Designing a minibinder against an archaeal ubiquitin-like domain

The binder covers a patch of strands and adjoining loops on an archaeal ubiquitin-like domain-containing protein. Tryptophan, phenylalanine, methionine and proline give this surface a hydrophobic region, while aspartates and arginines supply charge.

Target sequence: MMHMQNQEENNMPTYTVTVADSTGDTQVQMTRPEIVATAAETKAWIFVDDRLVDASTLNDNQLNTADAIRLMPGLVGGQ

Starting binder, 86 residues: DLNGLTLAEVVKKVKKGLEGFASDVNIFNDKLLQFVVDGYPVNFVLRKSGTFSLYVASKDEEKADRVRDELRKRVKIILERVLNAA

This is the structural model for those sequences.
Amino acid sequence: MMHMQNQEENNMPTYTVTVADSTGDTQVQMTRPEIVATAAETKAWIFVDDRLVDASTLNDNQLNTADAIRLMPGLVGGQ
Amino acid sequence: DLNGLTLAEVVKKVKKGLEGFASDVNIFNDKLLQFVVDGYPVNFVLRKSGTFSLYVASKDEEKADRVRDELRKRVKIILERVLNAA
Repeated sequence: MMHMQNQEENNMPTYTVTVADSTGDTQVQMTRPEIVATAAETKAWIFVDDRLVDASTLNDNQLNTADAIRLMPGLVGGQ
Repeated sequence: DLNGLTLAEVVKKVKKGLEGFASDVNIFNDKLLQFVVDGYPVNFVLRKSGTFSLYVASKDEEKADRVRDELRKRVKIILERVLNAA
């Protein structure tokens, strides 16, 4: 199958994202828009392979090639 | 390996070691510290294996890499002291 259904039908690809919470790291499947929305809501930083990435420039190519995608708690606002 | 200490015990001791050069050191959970070094926010994550990772919140990749690499050296010394005192 050369043409993935997720790209054609709004069934967007999901990525394994590690989210830091009070119990430690939790792995969650998220689409790119979900990563951006969750980061904004929780004031979290987005790290792709140890690099801070701006939510406004995050793209699926970065996420597809990443070894690790993390939402880490930000310091601003004292979440 | 943490030489018989729990993640939480080591994190508390590493926090103490950081207070000499980092500011606003906060324990987020049993394995994650947040702090600021030279104006750069940092998340430190400790693993049960005794290894750690540092995440520097700067969009300037070159500066972030340099800060992370220098900080890794300092944190490694602190962690070794903590584990050797156990």

At the start, the binder's strands lie against target residues including Trp45, Phe47, Met72 and Pro73. Its first strand also meets the target loop at Asp21 and Ser22, and its second helix sits beside target Arg51. Every structure and binding effect described here is computed rather than measured.

1. Tyrosine in place of Phe28, on the binder's first strand, leaves computed binding about level. Both rings rest against target Asp21 and Pro73, so the added hydroxyl appears to be tolerated without contributing anything. The starting sequence remains the best design so far.

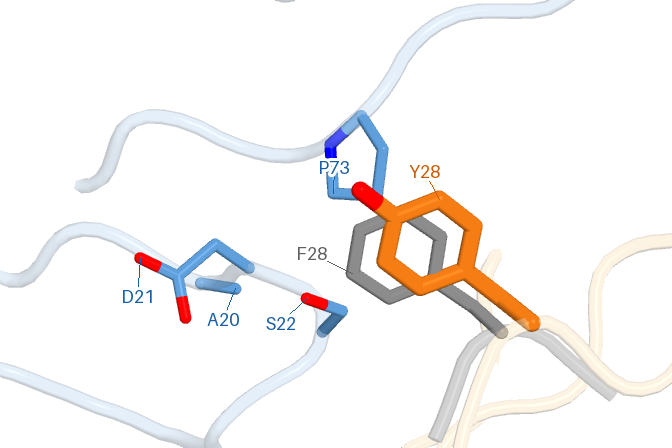
Tyrosine (orange) in place of binder Phe28 (gray), with target Ala20, Asp21, Ser22 and Pro73 in blue. Each close-up shows one of several predicted models, with close polar atoms joined by dashes; the text goes by what most predictions agree on, which may be fewer bonds.

2. Valine in place of binder Phe28 gives a predicted loss. The short, branched side chain no longer reaches target Asp21 and only grazes Pro73. It probably covers too little of the surface that the ring occupies.

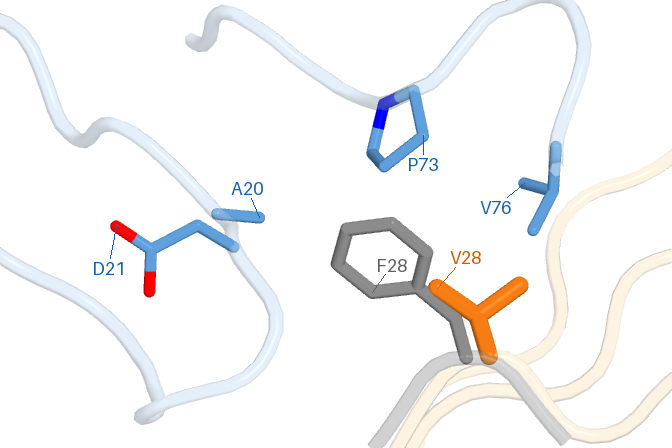
Valine in place of binder Phe28, near target Asp21 and Pro73.

3. Isoleucine in place of binder Phe28 is inferior by the score. Although larger than valine, it makes only glancing contact with target Ser22 and Pro73, where phenylalanine sits against Asp21 and Pro73. Poorer packing is a plausible cause, and Phe28 stays.

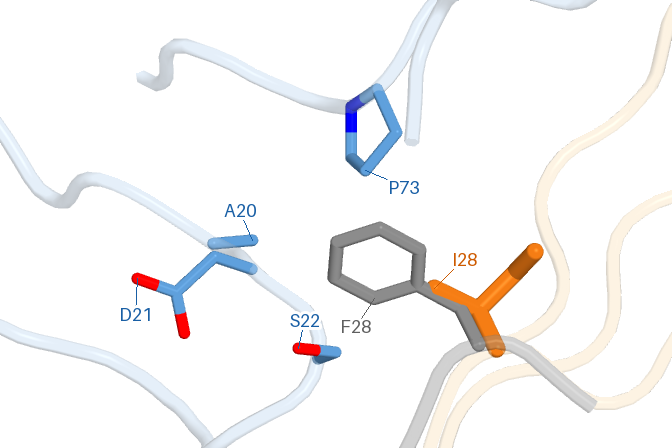
Isoleucine in place of binder Phe28, with target Asp21, Ser22 and Pro73.

4. With isoleucine in place of Tyr55, on the binder's fourth strand, computed binding goes down sharply. Tyrosine lies against target Phe47, Arg70 and Met72 and hydrogen-bonds to Arg70. The variant cannot be placed reliably on the target, so its contacts are unknown, but isoleucine has neither the broad ring nor the hydroxyl that seem to suit this partly polar patch.

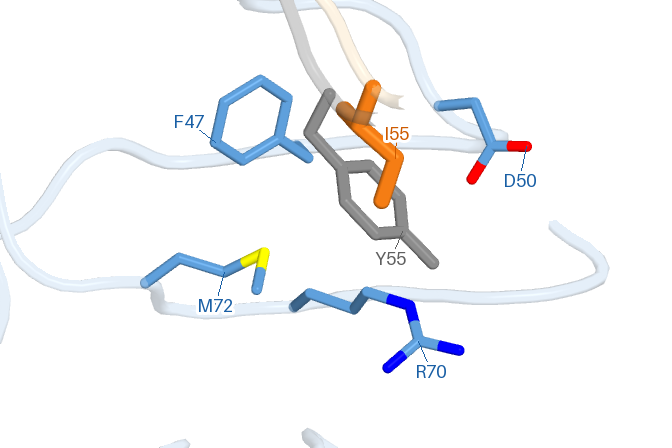
Isoleucine in place of binder Tyr55, with target Phe47, Arg70 and Met72.

5. Serine in place of Pro41, on the binder's third strand, makes no appreciable difference to the score. Serine keeps the contact with target Trp45 but gives up Leu75, and binder Asn43 also loses touch with that tryptophan. The contacts do not explain why this costs so little. Pro41 is retained.

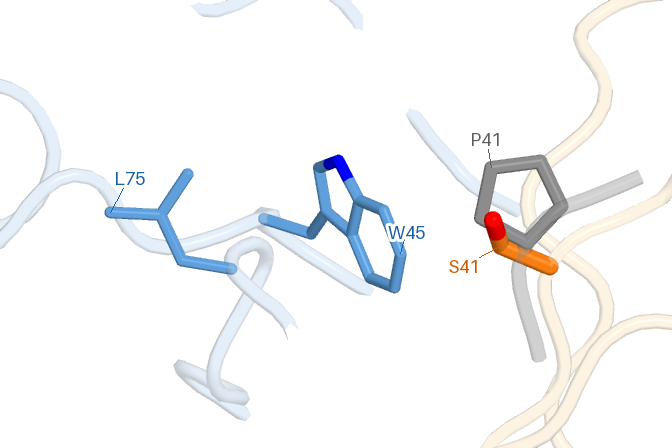
Serine in place of binder Pro41, beside target Trp45 and Leu75.

6. Histidine in place of Glu61, on the binder's second helix, brings a predicted gain. Like glutamate, it leans on target Arg51, and it adds a hydrogen bond to the backbone of target Leu52. An acid might look like the natural partner for arginine, but Glu61 forms no salt bridge in the model, so the new bond probably comes at little cost. This becomes the best design so far.

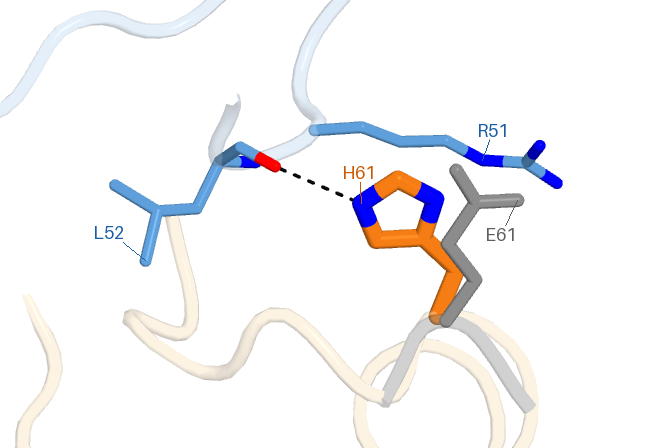
Histidine in place of binder Glu61, beside target Arg51 and Leu52.

7. Tryptophan in place of Gln34, on the binder's second strand, sends computed binding down. Glutamine hydrogen-bonds to the target backbone at Pro73 and Gly74, whereas tryptophan settles against target Trp45 and Val76. Nearby, binder Pro41 loses target Leu75, and binder Asn43 loses both its contact with target Trp45 and its bond to the Pro73 backbone. The new hydrophobic contacts apparently cannot repay that disruption, so Gln34 stays.

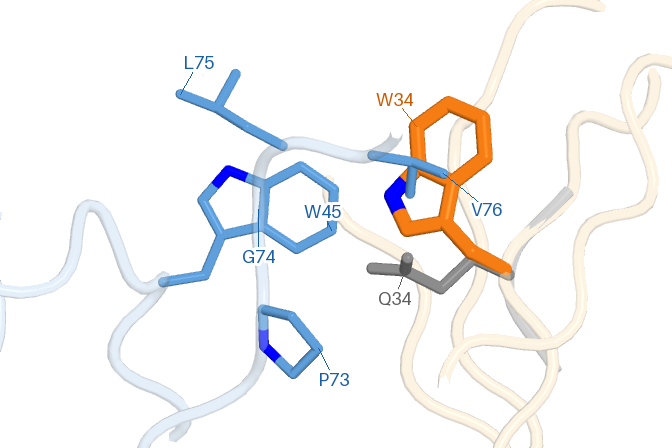
Tryptophan in place of binder Gln34, with target Trp45, Pro73, Gly74 and Val76.

8. This trial combines proline in place of binder Asn43, threonine in place of Lys59, and lysine in place of both His61 and Arg72. The result is a large predicted loss, with no dependable model of the complex. Beforehand, Asn43 and His61 bond to the target backbone, Lys59 forms a salt bridge with target Asp54, and Arg72 has no lasting contact. Proline lacks an amide hydrogen and often disturbs strands, which makes it a suspect, but this trial cannot assign blame.

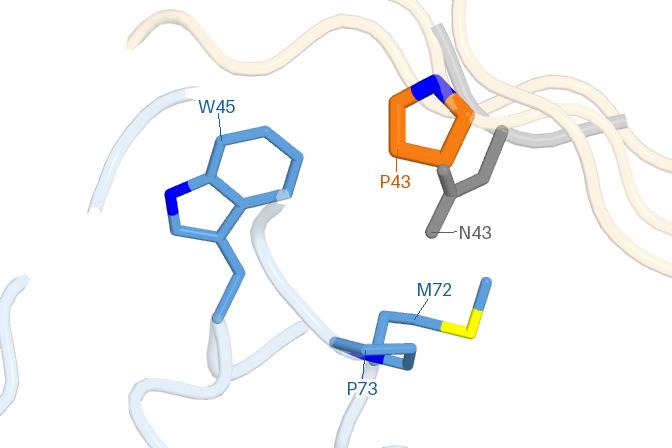
Proline in place of binder Asn43, with target Trp45, Met72 and Pro73.

9. Lysine in place of binder His61, now on its own, is inferior by the score. The bond to the backbone of target Leu52 disappears, and packing against target Arg51 gives way to neighbouring positive charges. Both changes probably hurt, and may account for part of the larger drop in trial 8. His61 is kept.

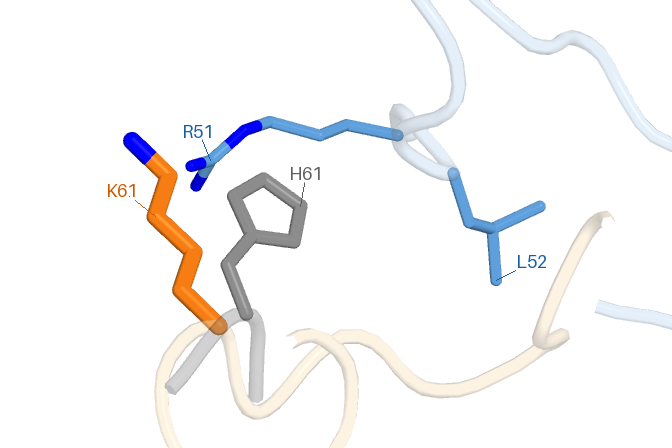
Lysine in place of binder His61, beside target Arg51 and Leu52.

10. With methionine in place of Leu32, on the binder's second strand, computed binding holds steady. Either side chain touches target Pro73, suggesting that a similarly sized hydrophobic residue can do the same job. Leu32 stays.

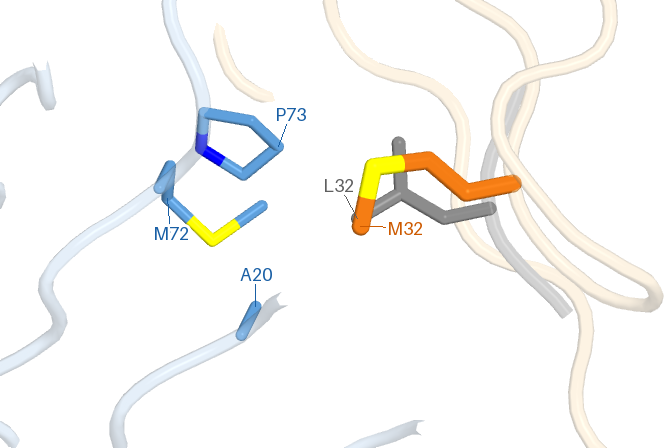
Methionine in place of binder Leu32, near target Ala20, Met72 and Pro73.

11. Isoleucine in place of binder Phe28, this time in the design carrying His61, scores about the same as the best design so far. It loses target Asp21 but rests properly against Pro73, which it only brushes in trial 3. That closer fit may explain the different outcome, and the Asp21 contact seems dispensable here. Phe28 is still carried forward.

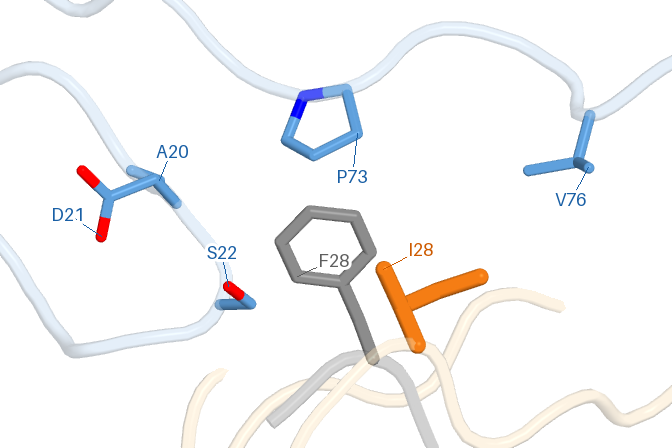
Isoleucine in place of binder Phe28, with target Asp21, Ser22, Pro73 and Val76.

12. Tryptophan in place of Ala57, in a binder loop, produces a large predicted loss. Alanine's methyl group sits against target Trp45, and the replacement keeps that contact while adding target Leu52. The contacts alone therefore do not explain the result. One possibility is that the bulky ring strains a closely fitting part of the interface.

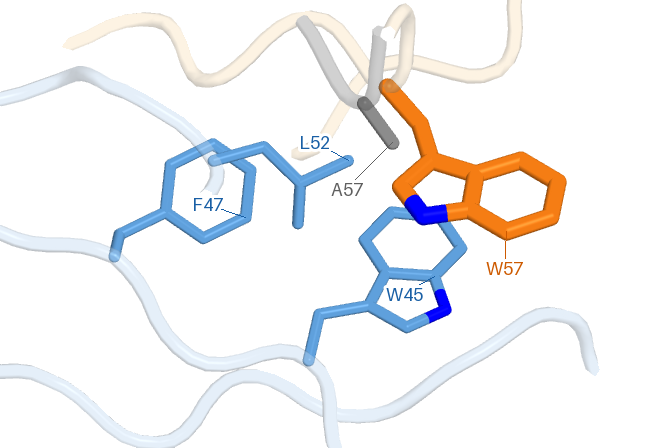
Tryptophan in place of binder Ala57, with target Trp45, Phe47 and Leu52.

13. The binder receives glycine in place of Phe28, methionine in place of Leu32, tyrosine in place of Pro41 and glutamine in place of His61. Computed binding goes down steeply, and no trustworthy bound arrangement emerges. The substitutions put at risk packing on target Asp21, Pro73, Trp45, Leu75 and Arg51, along with the bond to Leu52. Methionine alone is neutral in trial 10, so the other substitutions, or the combination, are likelier causes.

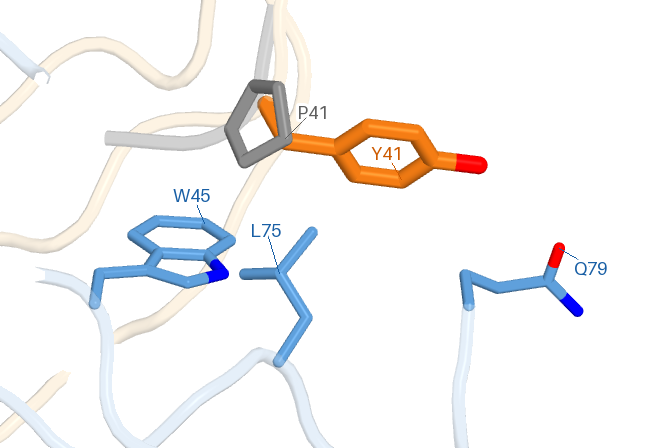
Tyrosine in place of binder Pro41, near target Trp45, Leu75 and Gln79.

14. Tyrosine in place of Asp30, in the loop after the binder's first strand, yields a large predicted gain. Aspartate has no persistent contact with the target, while tyrosine lies against target Thr23 and Gly24. Glycine leaves the backbone accessible to a flat ring, so the gain plausibly comes from covering extra surface. Binder Asn43 loses its contact with target Trp45, yet the variant becomes the best design so far.

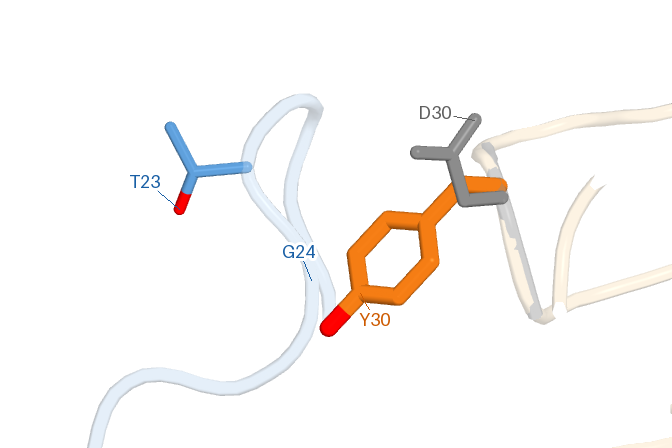
Tyrosine in place of binder Asp30, beside target Thr23 and Gly24.

15. Histidine in place of binder Phe28 is inferior by the score. It keeps target Pro73 but not Asp21. Binder Lys31 and Gln34 also stop packing against target Asp25 and Pro73, respectively, although binder Asn43 regains target Trp45. Since isoleucine can give up Asp21 without penalty, histidine's greater polarity or these neighbouring shifts may matter more.

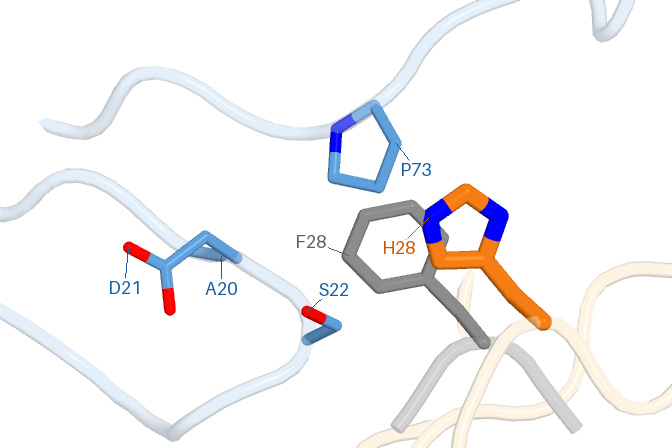
Histidine in place of binder Phe28, with target Asp21, Ser22 and Pro73.

16. Lysine in place of binder Asp24, leucine in place of Lys59, and alanine in place of both Val67 and Asn84 together make computed binding go up. Only position 59, in a loop, is in steady contact with the target. Lysine there touches target Leu52 and forms a salt bridge with Asp54, while leucine gives up the charge pair and lies along Leu52, Val53 and Asp54. Broader packing may outweigh the salt bridge, but no variant isolates it, and the other substitutions could act through the binder's fold. All four are carried forward.

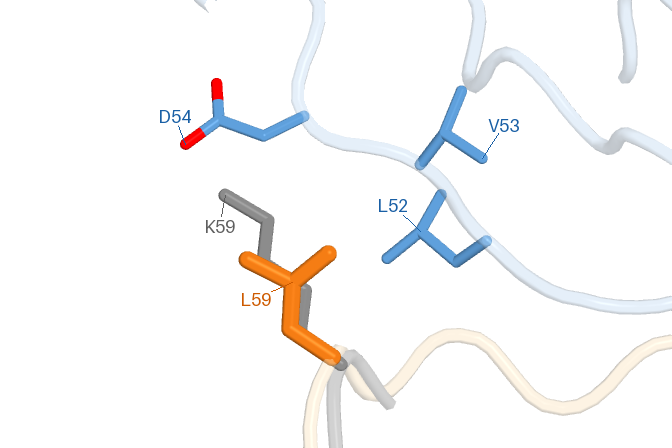
Leucine in place of binder Lys59, with target Leu52, Val53 and Asp54.

17. This trial puts lysine in place of binder Phe28, glutamate in place of Asn43, phenylalanine in place of Ala57 and tyrosine in place of His61. It is far inferior by the score, and its position on the target is uncertain. Charges replace neutral residues beside target Pro73, a ring replaces the methyl against target Trp45, and the histidine that bonds to target Leu52 is gone. The bulk at position 57 recalls trial 12, though any of these could contribute.

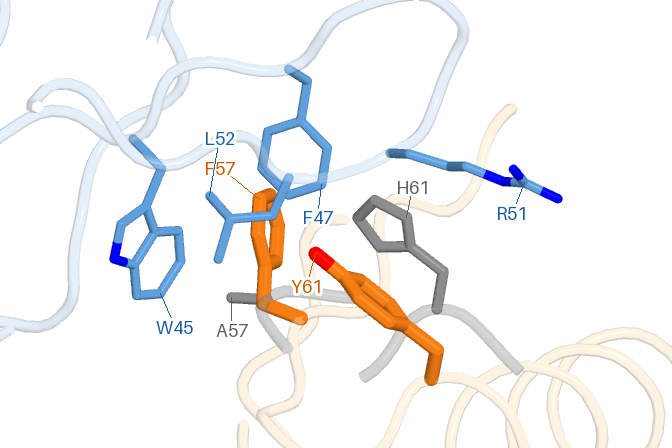
Tyrosine in place of binder His61 and phenylalanine in place of Ala57, laid onto the earlier design's pose, with target Trp45, Phe47, Arg51 and Leu52.

18. Histidine in place of binder Phe28, now in the design from trial 16, gives a predicted loss. Again it touches target Pro73 and misses Asp21. No neighbouring contacts are lost this time, which points toward the smaller, more polar ring itself. Phe28 stays.

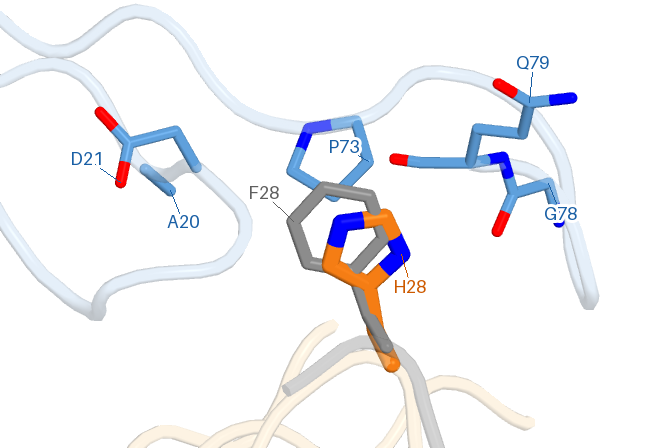
Histidine in place of binder Phe28, near target Ala20, Asp21 and Pro73.

The best design overall is the one from trial 16, far superior to the start by the score and with a confidently predicted interface. It carries His61 from trial 6, Tyr30 from trial 14, and Lys24, Leu59, Ala67 and Ala84 from trial 16.

Final sequence: DLNGLTLAEVVKKVKKGLEGFASKVNIFNYKLLQFVVDGYPVNFVLRKSGTFSLYVASLDHEKADRARDELRKRVKIILERVLAAA

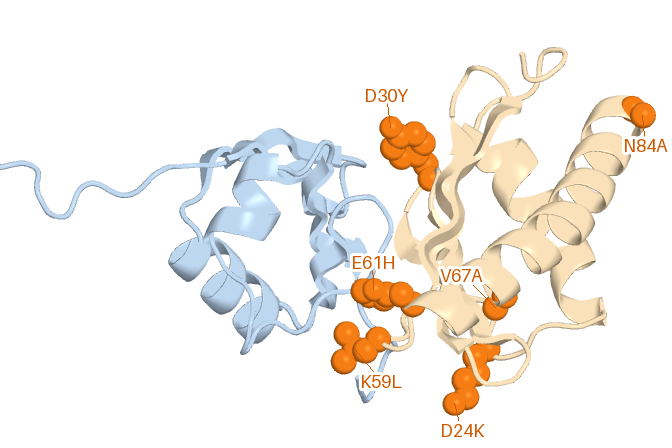
The final complex, with the target pale blue, the binder pale orange and side chains that differ from the start as orange spheres.

Against the target's hydrophobic region, the predictions favor tyrosine at binder position 55, covering target Phe47 and Met72 and bonding to Arg70, and a small residue at 57 against target Trp45. Around target Pro73, they favor phenylalanine or tyrosine at binder position 28, leucine or methionine at 32, and glutamine at 34 for backbone hydrogen bonds. Binder Asn43 also bonds to that backbone, but is never changed alone. Position 41 accepts proline or serine.

At the target's loops, the predictions favor tyrosine at binder position 30 over target Thr23 and Gly24, and histidine at 61 beside target Arg51 and Leu52. Leucine at 59 is supported only as part of a group. Binder Asn29 keeps its bond to the backbone of target Asp21, and binder Lys31 and Asp65 keep salt bridges with target Asp25 and Arg51, though none of these is tested.

The binder substitutions to avoid, by these predictions, are isoleucine at 55, tryptophan at 34 or 57, lysine at 61, and valine or histidine at 28, where isoleucine is at best neutral. Added bulk fares best where it reaches uncovered target surface while leaving existing hydrogen bonds intact.